The target is the GOLD domain of endoplasmic reticulum vesicle protein 25 from Neurospora crassa.

Target sequence: RRCIRNFVNKDTLVVVTATLDGYKGDGMNVNMHISDSHGNEYGKAKDIAGEQRIVFTSHHDAAFDVCFENYLTGSKYVENPRRHVELDIDI

Starting minibinder sequence: MSQIYLMIIDLDNDDDETRIANAPAERIESIEEAIEAAREVLADDPDAEELEEEEEKKFRKLFKKYPDEPKTIVIYNENDEPHVFRYR

The predicted pose of the binder on its target:
Amino acid sequence: RRCIRNFVNKDTLVVVTATLDGYKGDGMNVNMHISDSHGNEYGKAKDIAGEQRIVFTSHHDAAFDVCFENYLTGSKYVENPRRHVELDIDI
Amino acid sequence: MSQIYLMIIDLDNDDDETRIANAPAERIESIEEAIEAAREVLADDPDAEELEEEEEKKFRKLFKKYPDEPKTIVIYNENDEPHVFRYR
């Protein structure tokens, strides 16, 4: 699991937009998860491709992590098992 | 205010470890430096795939989309260690 950590002040709106290469069914599943240091979960998205957006408001001064996981599906051969994620974290 | 990242994500290991990209950022001053940095990180292991032409196009696309904005590039090597590069 690979994460980008940021900090947010209390009562602040956060917009997270991820844009991934590839497509669903190309042999890799990418999962996205956002959580904070208080144990709050702000979203989960499984098997994503293209643009994914999660919006939340933090009710605490907190650190939060935007995390990604990349797994093979096993359904076909993957020559170069990489994903490129363009990530825009707007606080 | 937006923080712009490009992450290069290989396959996850079967371990439960979380890898936060908190390594000290190395400054880069151009797209050519970003491409070279990616090549160096990905070339450490003889089993690792080299940076492909299509991957270079993704770097170029990001720099064209955000030509003057600060960008953070995060690449995990074959040991799942984060390498962080900062443009501006």
């Amino acid at each position: 699991r690979r994460c980008i950590r940021n900090f947010v002040n209390k009562d602040t709106l956060v917009v997270v937009t991820a844009t991934l290469d590839g497509y669903k069914g190309d042999g890799m599943n990418v999962n996205m998860h956002i959580s904070d240091s208080h144990g709050n979960e702000y979203g989960k998205a499984k098997d994503i491709a293209g643009e994914q957006r999660i919006v939340f408001t933090s009710h605490h001064d907190a650190a939060f992590d935007v995390c990604f996981e990349n797994y093979l599906t096993g359904s076909k051969y993957v020559e170069n098992p990489r994903r490129h994620v363009e990530l825009d974290i707007d606080i | 205010m937006s923080q712009i990242y490009l992450m290069i994500i290989d396959l996850d290991n079967d371990d439960d470890e979380t890898r936060i990209a908190n390594a000290p950022a190395e400054r880069i001053e151009s797209i050519e430096e970003a491409i070279e940095a990616a090549r160096e990180v990905l070339a450490d292991d003889p089993d690792a795939e080299e940076l492909e032409e299509e991957e270079e196009k993704k770097f170029r696309k990001l720099f064209k989309k955000y030509p003057d904005e600060p960008k953070t590039i995060v690449i995990y090597n074959e040991n799942d260690e984060p390498h962080v590069f900062r443009y501006r």

All structures and binding effects described here are computed, not measured.

The first variant makes the edits M1N, Y5K and D10T in the binder's first strand. Met1 pairs with the backbone of target Ile91, Tyr5 lies against target Ile4, Leu87 and Ile89, and Asp10 forms a salt bridge with target Arg82. The variant ranks far worse than the start, which remains the parent sequence. No reliable binding mode emerges. Placing lysine on a hydrophobic patch is a plausible cause, though the edits cannot be separated.

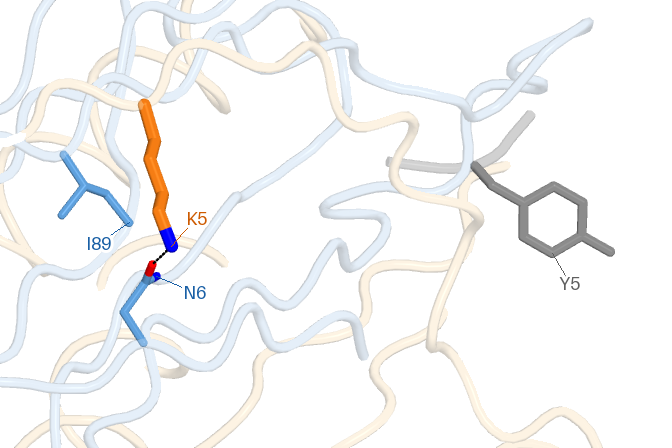
Y5K near target Asn6 and Ile89, with the old binder overlaid on the new pose (old side chain gray, new orange, target residues blue). The close-ups each come from a single predicted structure, whose polar contacts are dashed; some don't hold up in repeat predictions, and the text doesn't count them.

S2R and I8T alter the same strand, where Ser2 hydrogen-bonds to target Asp88 and Ile8 touches target His84. The pair is predicted to strengthen binding and enters the parent sequence. The new arginine forms a salt bridge with Asp88, while Thr8 keeps the His84 contact and adds hydrogen bonds to target Arg2. Either polar pairing could explain the gain.

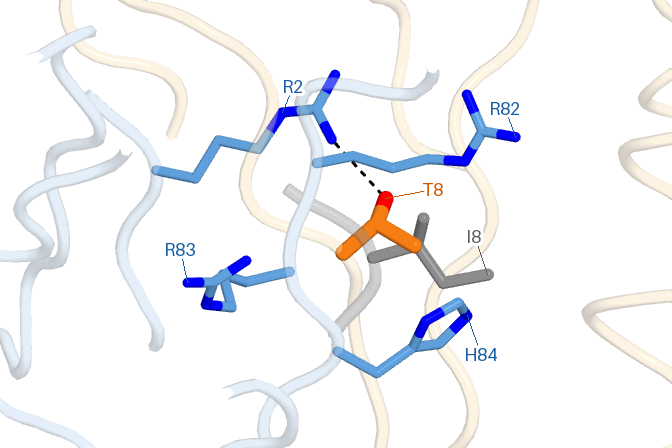
I8T beside target Arg2, Arg82 and His84.

Y66H replaces a loop tyrosine that rests against target Glu86 and hydrogen-bonds to it. The predicted effect is negative, so Tyr66 stays. Histidine retains only the hydrogen bond, suggesting that the larger ring's coverage matters.

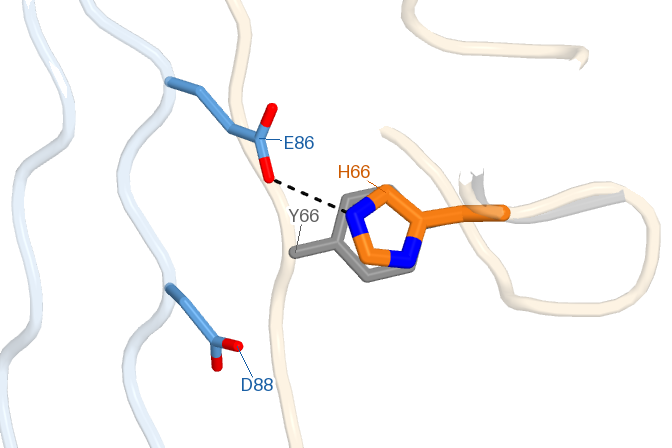
Y66H beside target Glu86 and Asp88.

I9N, E17Q and I20K span the first two strands. Ile9 sits among target Phe68, Glu69, Asn70 and Val85, Glu17 grazes target Arg1, and Ile20 leans on target Arg5. The modelled interaction gets much weaker, and the edits are dropped. Asn9 bonds to the Phe68 backbone but loses Val85, and Lys20 brings a positive charge near Arg5, although it also pairs with target Asp65. Lost packing and repulsion may both contribute.

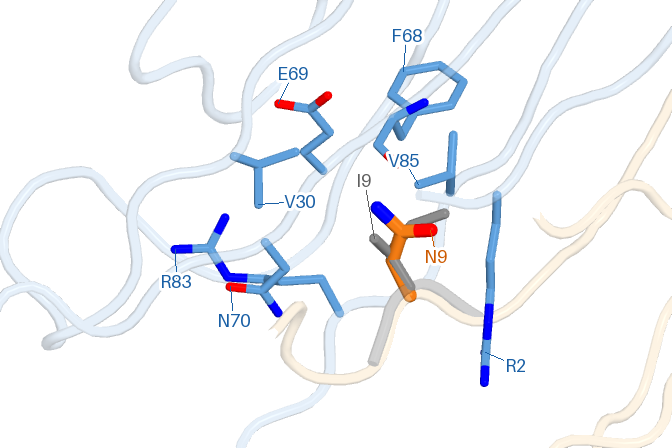
I9N among target Phe68, Asn70 and Val85.

The next variant combines Y5F, R19V and I20E. Tyr5 hydrogen-bonds to target Asn6 from its hydrophobic patch, Arg19 pairs with the backbone of target Arg1 and Cys3, and Ile20 contacts target Arg5. It ranks slightly better and becomes the parent sequence. Phe5 keeps the patch without the Asn6 bond. Val19 touches target Ile4 and pairs with Cys3 and Arg5, shifting the strand register, while Glu20 lies against Arg5. Valine's preference for strands or glutamate's complementary charge may help.

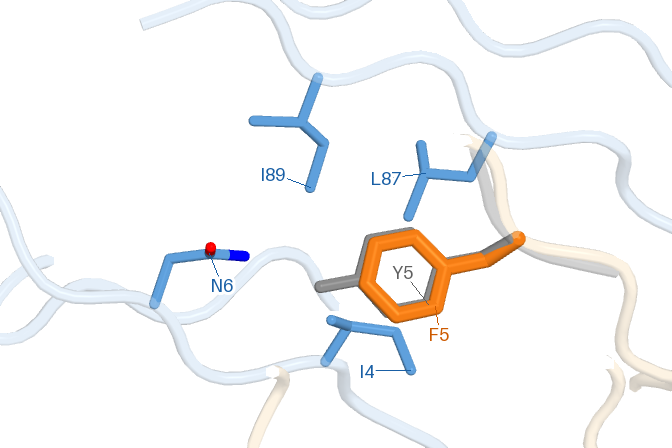
Y5F against target Ile4, Asn6, Leu87 and Ile89.

E17I changes a second-strand residue that now pairs with the backbone of target Arg1 and Cys3. Predicted binding is about the same, and Glu17 is retained. Isoleucine makes the same backbone bonds, so the side chain seems to matter little.

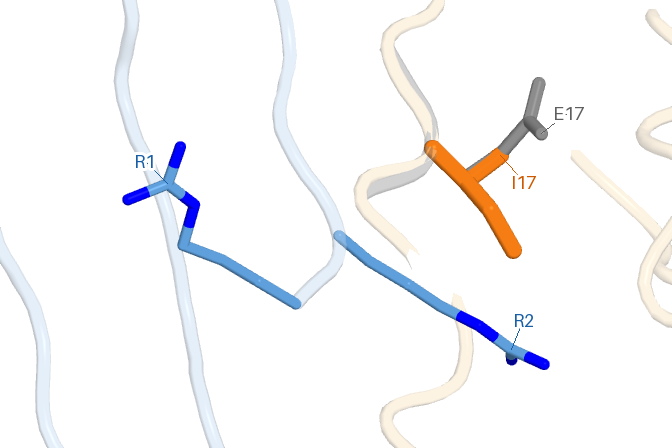
E17I beside target Arg1 and Arg2.

I9W enlarges the first-strand residue lodged among target Arg2, Phe68, Glu69, Asn70 and Val85. It is expected to reduce affinity and is not kept. Tryptophan reaches most of the same neighbours, but its backbone bond to Asn70 disappears, as do the bonds from binder Thr8 to target Arg2. The bulky ring probably disturbs the local fit.

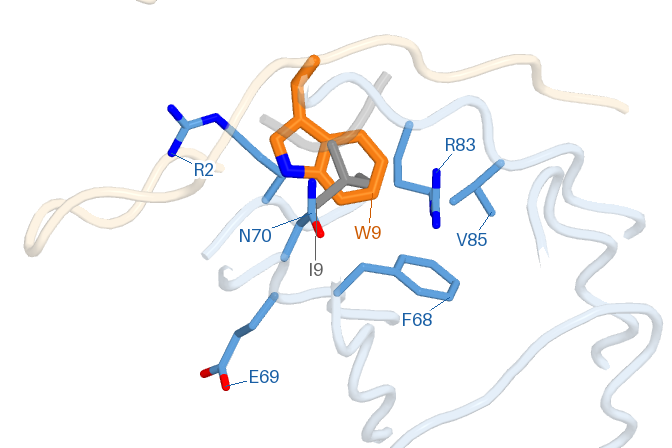
I9W among target Arg2, Phe68, Asn70 and Val85.

I4K, M7D and D10Y all fall in the first strand. Binder Ile4 touches target Asp88, Met7 contacts target Arg2 and Ile4 while pairing with Val85, and Asp10 now forms a salt bridge with target Arg2. The predicted effect is strongly negative, and the parent sequence stands. The binder shifts, putting Lys4 against target Ile4, Asp7 by target His84 and Tyr10 by target Tyr71. A charge at the largely nonpolar site of position 7 may help drive the slip.

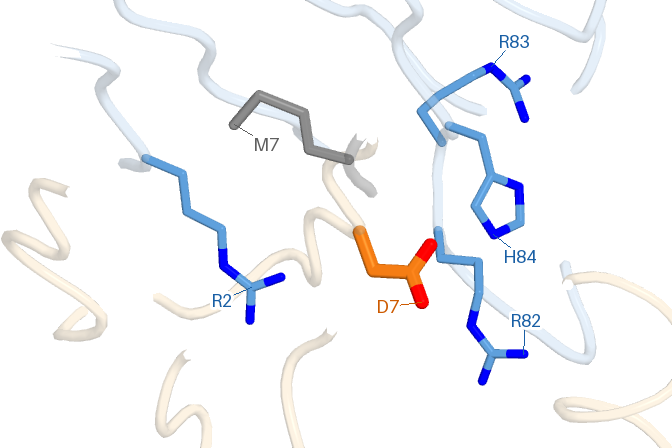
M7D near target Arg2 and His84, with the old binder overlaid on the new pose.

Another variant carries Q3A, L6Y and E17I. Gln3 pairs with the backbone of target Ile89, Leu6 touches target Glu86, and Glu17 pairs with target Arg1 and Cys3. It ranks far worse and is set aside. The binder docks differently, with Ala3 making no lasting contact, Tyr6 on target Ile91 and Ile17 on target Phe68 and Val85. Since E17I alone is neutral, the first-strand edits or the combination are the likelier cause.

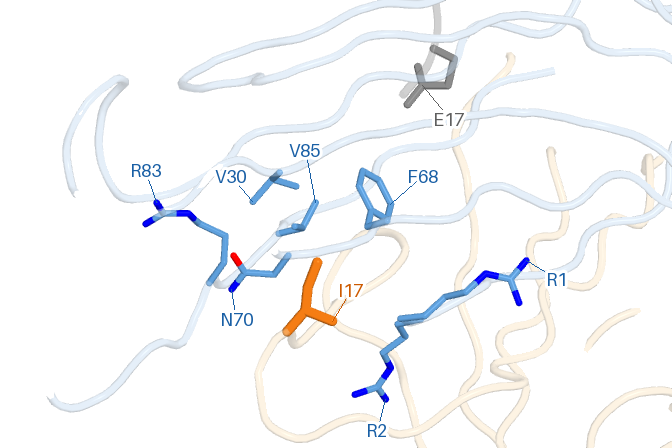
E17I with target Arg1, Phe68 and Val85, with the old binder overlaid on the new pose.

F5W and E20Y place large rings where Phe5 meets target Ile4, Leu87 and Ile89 and where Glu20 meets target Arg5. The modelled interaction hardly changes in strength, and neither edit is kept. The Trp5 side chain touches only Ile4, while Tyr20 adds a hydrogen bond to Arg5. A loss and a gain may cancel.

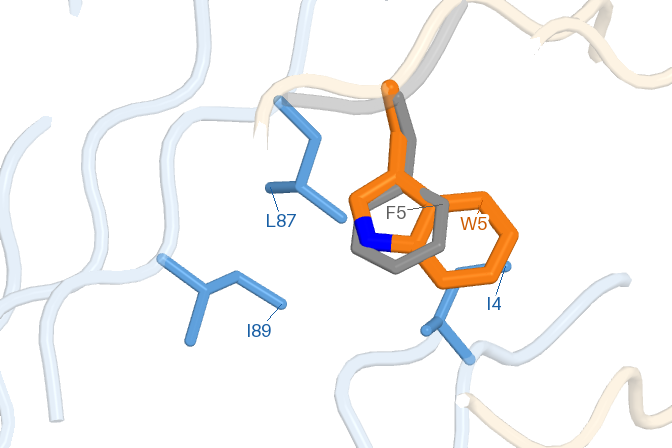
F5W beside target Ile4, Leu87 and Ile89.

M7I puts a branched side chain in place of the methionine touching target Arg2 and Ile4. It ranks about level with the parent sequence, which is unchanged. Isoleucine keeps Ile4 and trades Arg2 for target Phe68, apparently an even exchange.

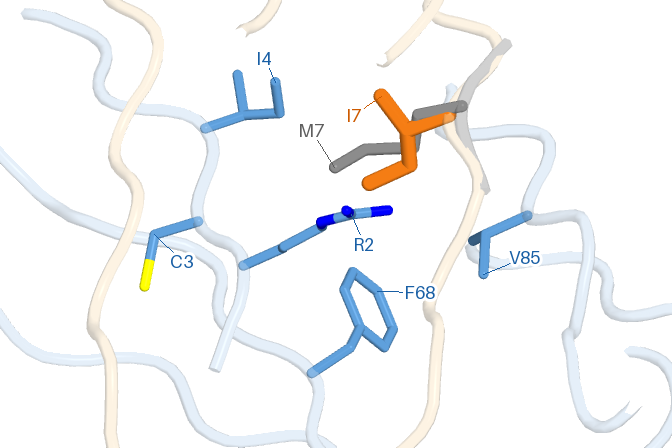
M7I among target Arg2, Ile4 and Phe68.

V19I, E50Y and K65Y involve the second strand and second helix. Val19 touches target Ile4, Glu50 hydrogen-bonds to target Asn80, and Lys65 forms a salt bridge with target Glu86. The predicted effect is neutral, and none is carried forward. Ile19 behaves like valine, Tyr50 rests on Asn80, and Tyr65 has no stable partner. The Lys65 bridge seems dispensable in this combination.

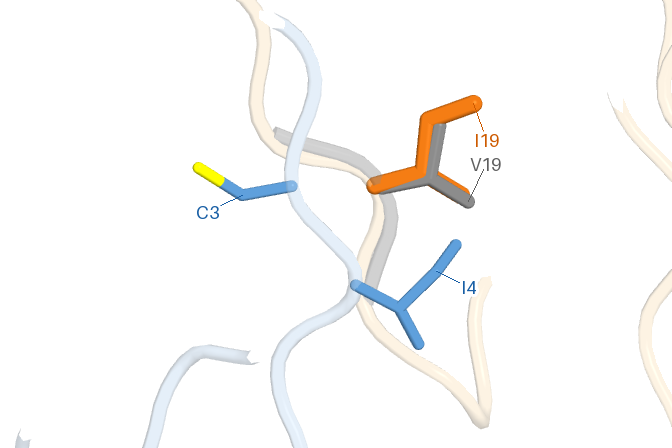
V19I beside target Cys3 and Ile4.

M7F introduces an aromatic ring where methionine contacts target Arg2 and Ile4. It is expected to enhance affinity slightly and joins the parent sequence. Phe7 reaches target Ile4, Phe68, Val85 and Leu87 with its backbone pairing intact, probably filling this hydrophobic site more completely.

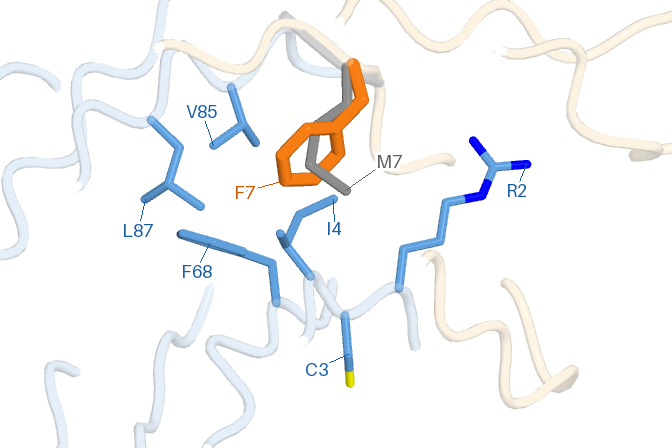
M7F among target Ile4, Phe68, Val85 and Leu87.

F5H, D10L and E20G come next. Phe5 covers target Ile4, Leu87 and Ile89, Asp10 has its salt bridge to target Arg2, and Glu20 lies along target Arg5. Together they are predicted to weaken binding greatly and are discarded. His5 loses Ile89, Leu10 touches target Arg2 and Arg82 without offsetting their charge, and Gly20 scarcely reaches Arg5. Any of these losses could matter, and glycine may also loosen the strand.

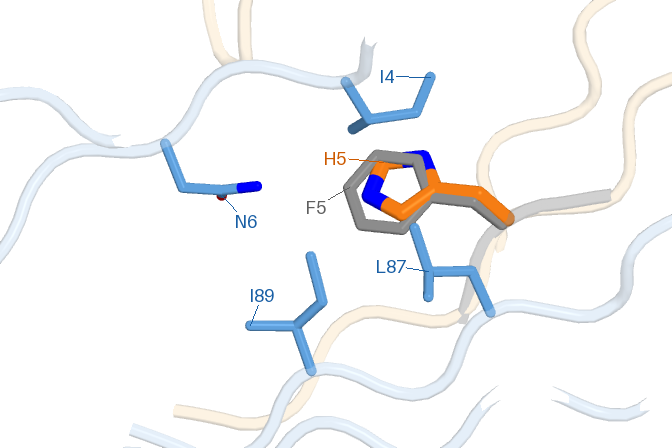
F5H beside target Ile4, Leu87 and Ile89.

F7A trims the ring that contacts target Ile4, Phe68, Val85 and Leu87 to a methyl group. The variant ranks far worse, so Phe7 stays. Alanine keeps only the backbone pairing with Val85, which suggests that filling this site is a major source of predicted affinity.

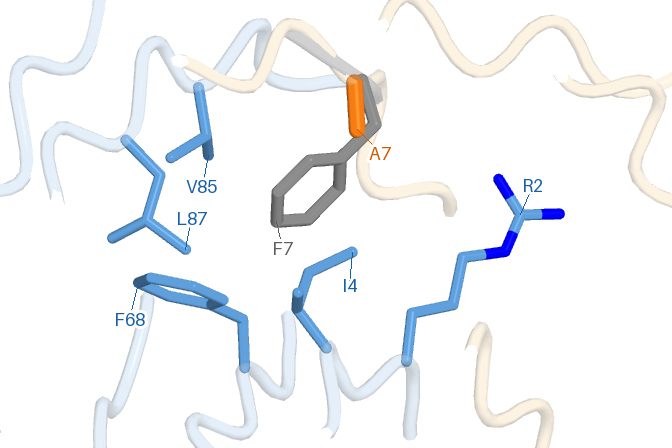
F7A among target Ile4, Phe68, Val85 and Leu87.

K58A shortens a second-helix lysine that touches target His84 and forms a salt bridge with target Asp21. Affinity is expected to stay about the same, and the edit is not adopted. Alanine still meets His84. The bridge may be worth little, or a new one between binder Lys61 and target Glu86 may compensate.

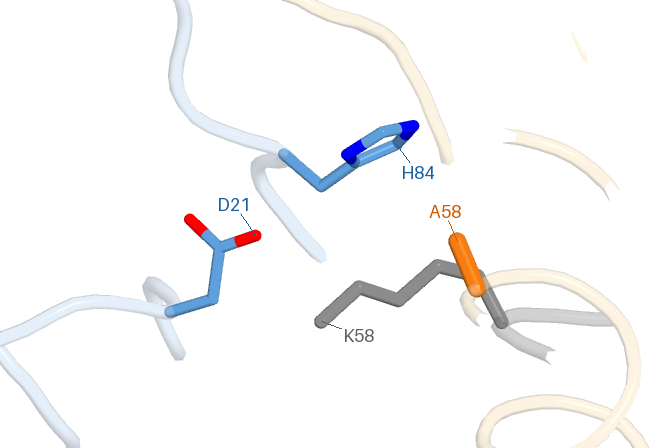
K58A beside target Asp21 and His84.

I9Q puts an amide where isoleucine now contacts target Arg1, Arg2, Phe68, Glu69, Asn70 and Arg83. Predicted binding is essentially unchanged, and Ile9 remains. Glutamine preserves the backbone bonds, lies against Arg2, Phe68 and Glu69, and hydrogen-bonds to the Arg2 backbone. This partly polar site appears to accept a polar residue that can still pack.

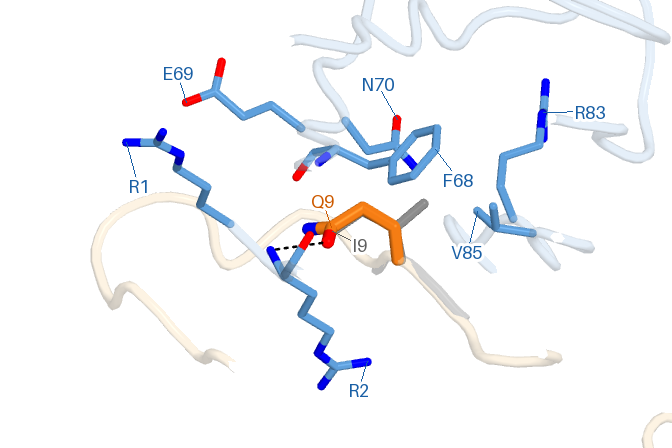
I9Q among target Arg2, Phe68 and Glu69.

Q3F and F7M change the glutamine paired with target Ile89 and the ring seated among target Ile4, Phe68, Val85 and Leu87. The variant ranks about the same, leaving the parent sequence in place. Phe3 gains contact with target Ile91, while the Met7 side chain reaches only target Arg2 and Ile4. The added contact may offset the small cost of returning to methionine.

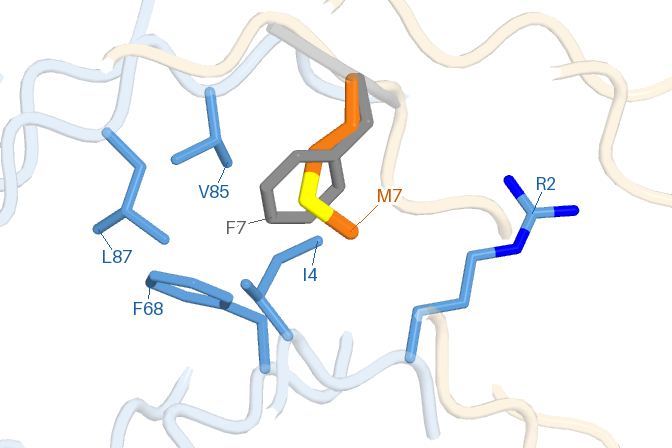
F7M among target Arg2, Ile4, Phe68 and Leu87.

The best design overall carries S2R, Y5F, M7F, I8T, R19V and I20E. It ranks far better than the start, and its interface is predicted with confidence.

Final sequence: MRQIFLFTIDLDNDDDETVEANAPAERIESIEEAIEAAREVLADDPDAEELEEEEEKKFRKLFKKYPDEPKTIVIYNENDEPHVFRYR

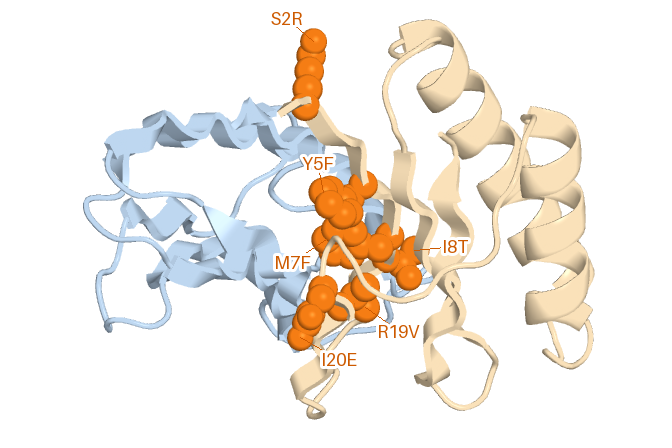
The whole final complex, with the target pale blue, the binder pale orange and side chains that differ from the start as orange spheres.

The predictions favor a binder that pairs two strands with the target's backbone, the first along target Arg83 to Ile91 and the second along target Arg1 to Arg5. Binder positions 5 and 7 cover the hydrophobic surface formed by target Ile4, Phe68, Val85, Leu87 and Ile89, and phenylalanine suits both. The evidence is clearest at position 7, where methionine and isoleucine come close and alanine falls far short. Position 9 prefers a medium-sized side chain, isoleucine or glutamine, over tryptophan, and position 66 prefers tyrosine over histidine.

Around this core, the favored design matches binder Arg2 to target Asp88, binder Thr8 and Asp10 to target Arg2, and binder Glu20 to target Arg5, with a branched residue at position 19, though all of these are tested only in combinations. Positions 17 and 58 tolerate the single edits tried. The predictions argue against emptying the site at position 7 or crowding position 9. Less directly, they disfavor charged or small polar residues at positions 5 and 7, loss of the acid at 10, lysine or glycine at 20, and alanine at 3 combined with tyrosine at 6.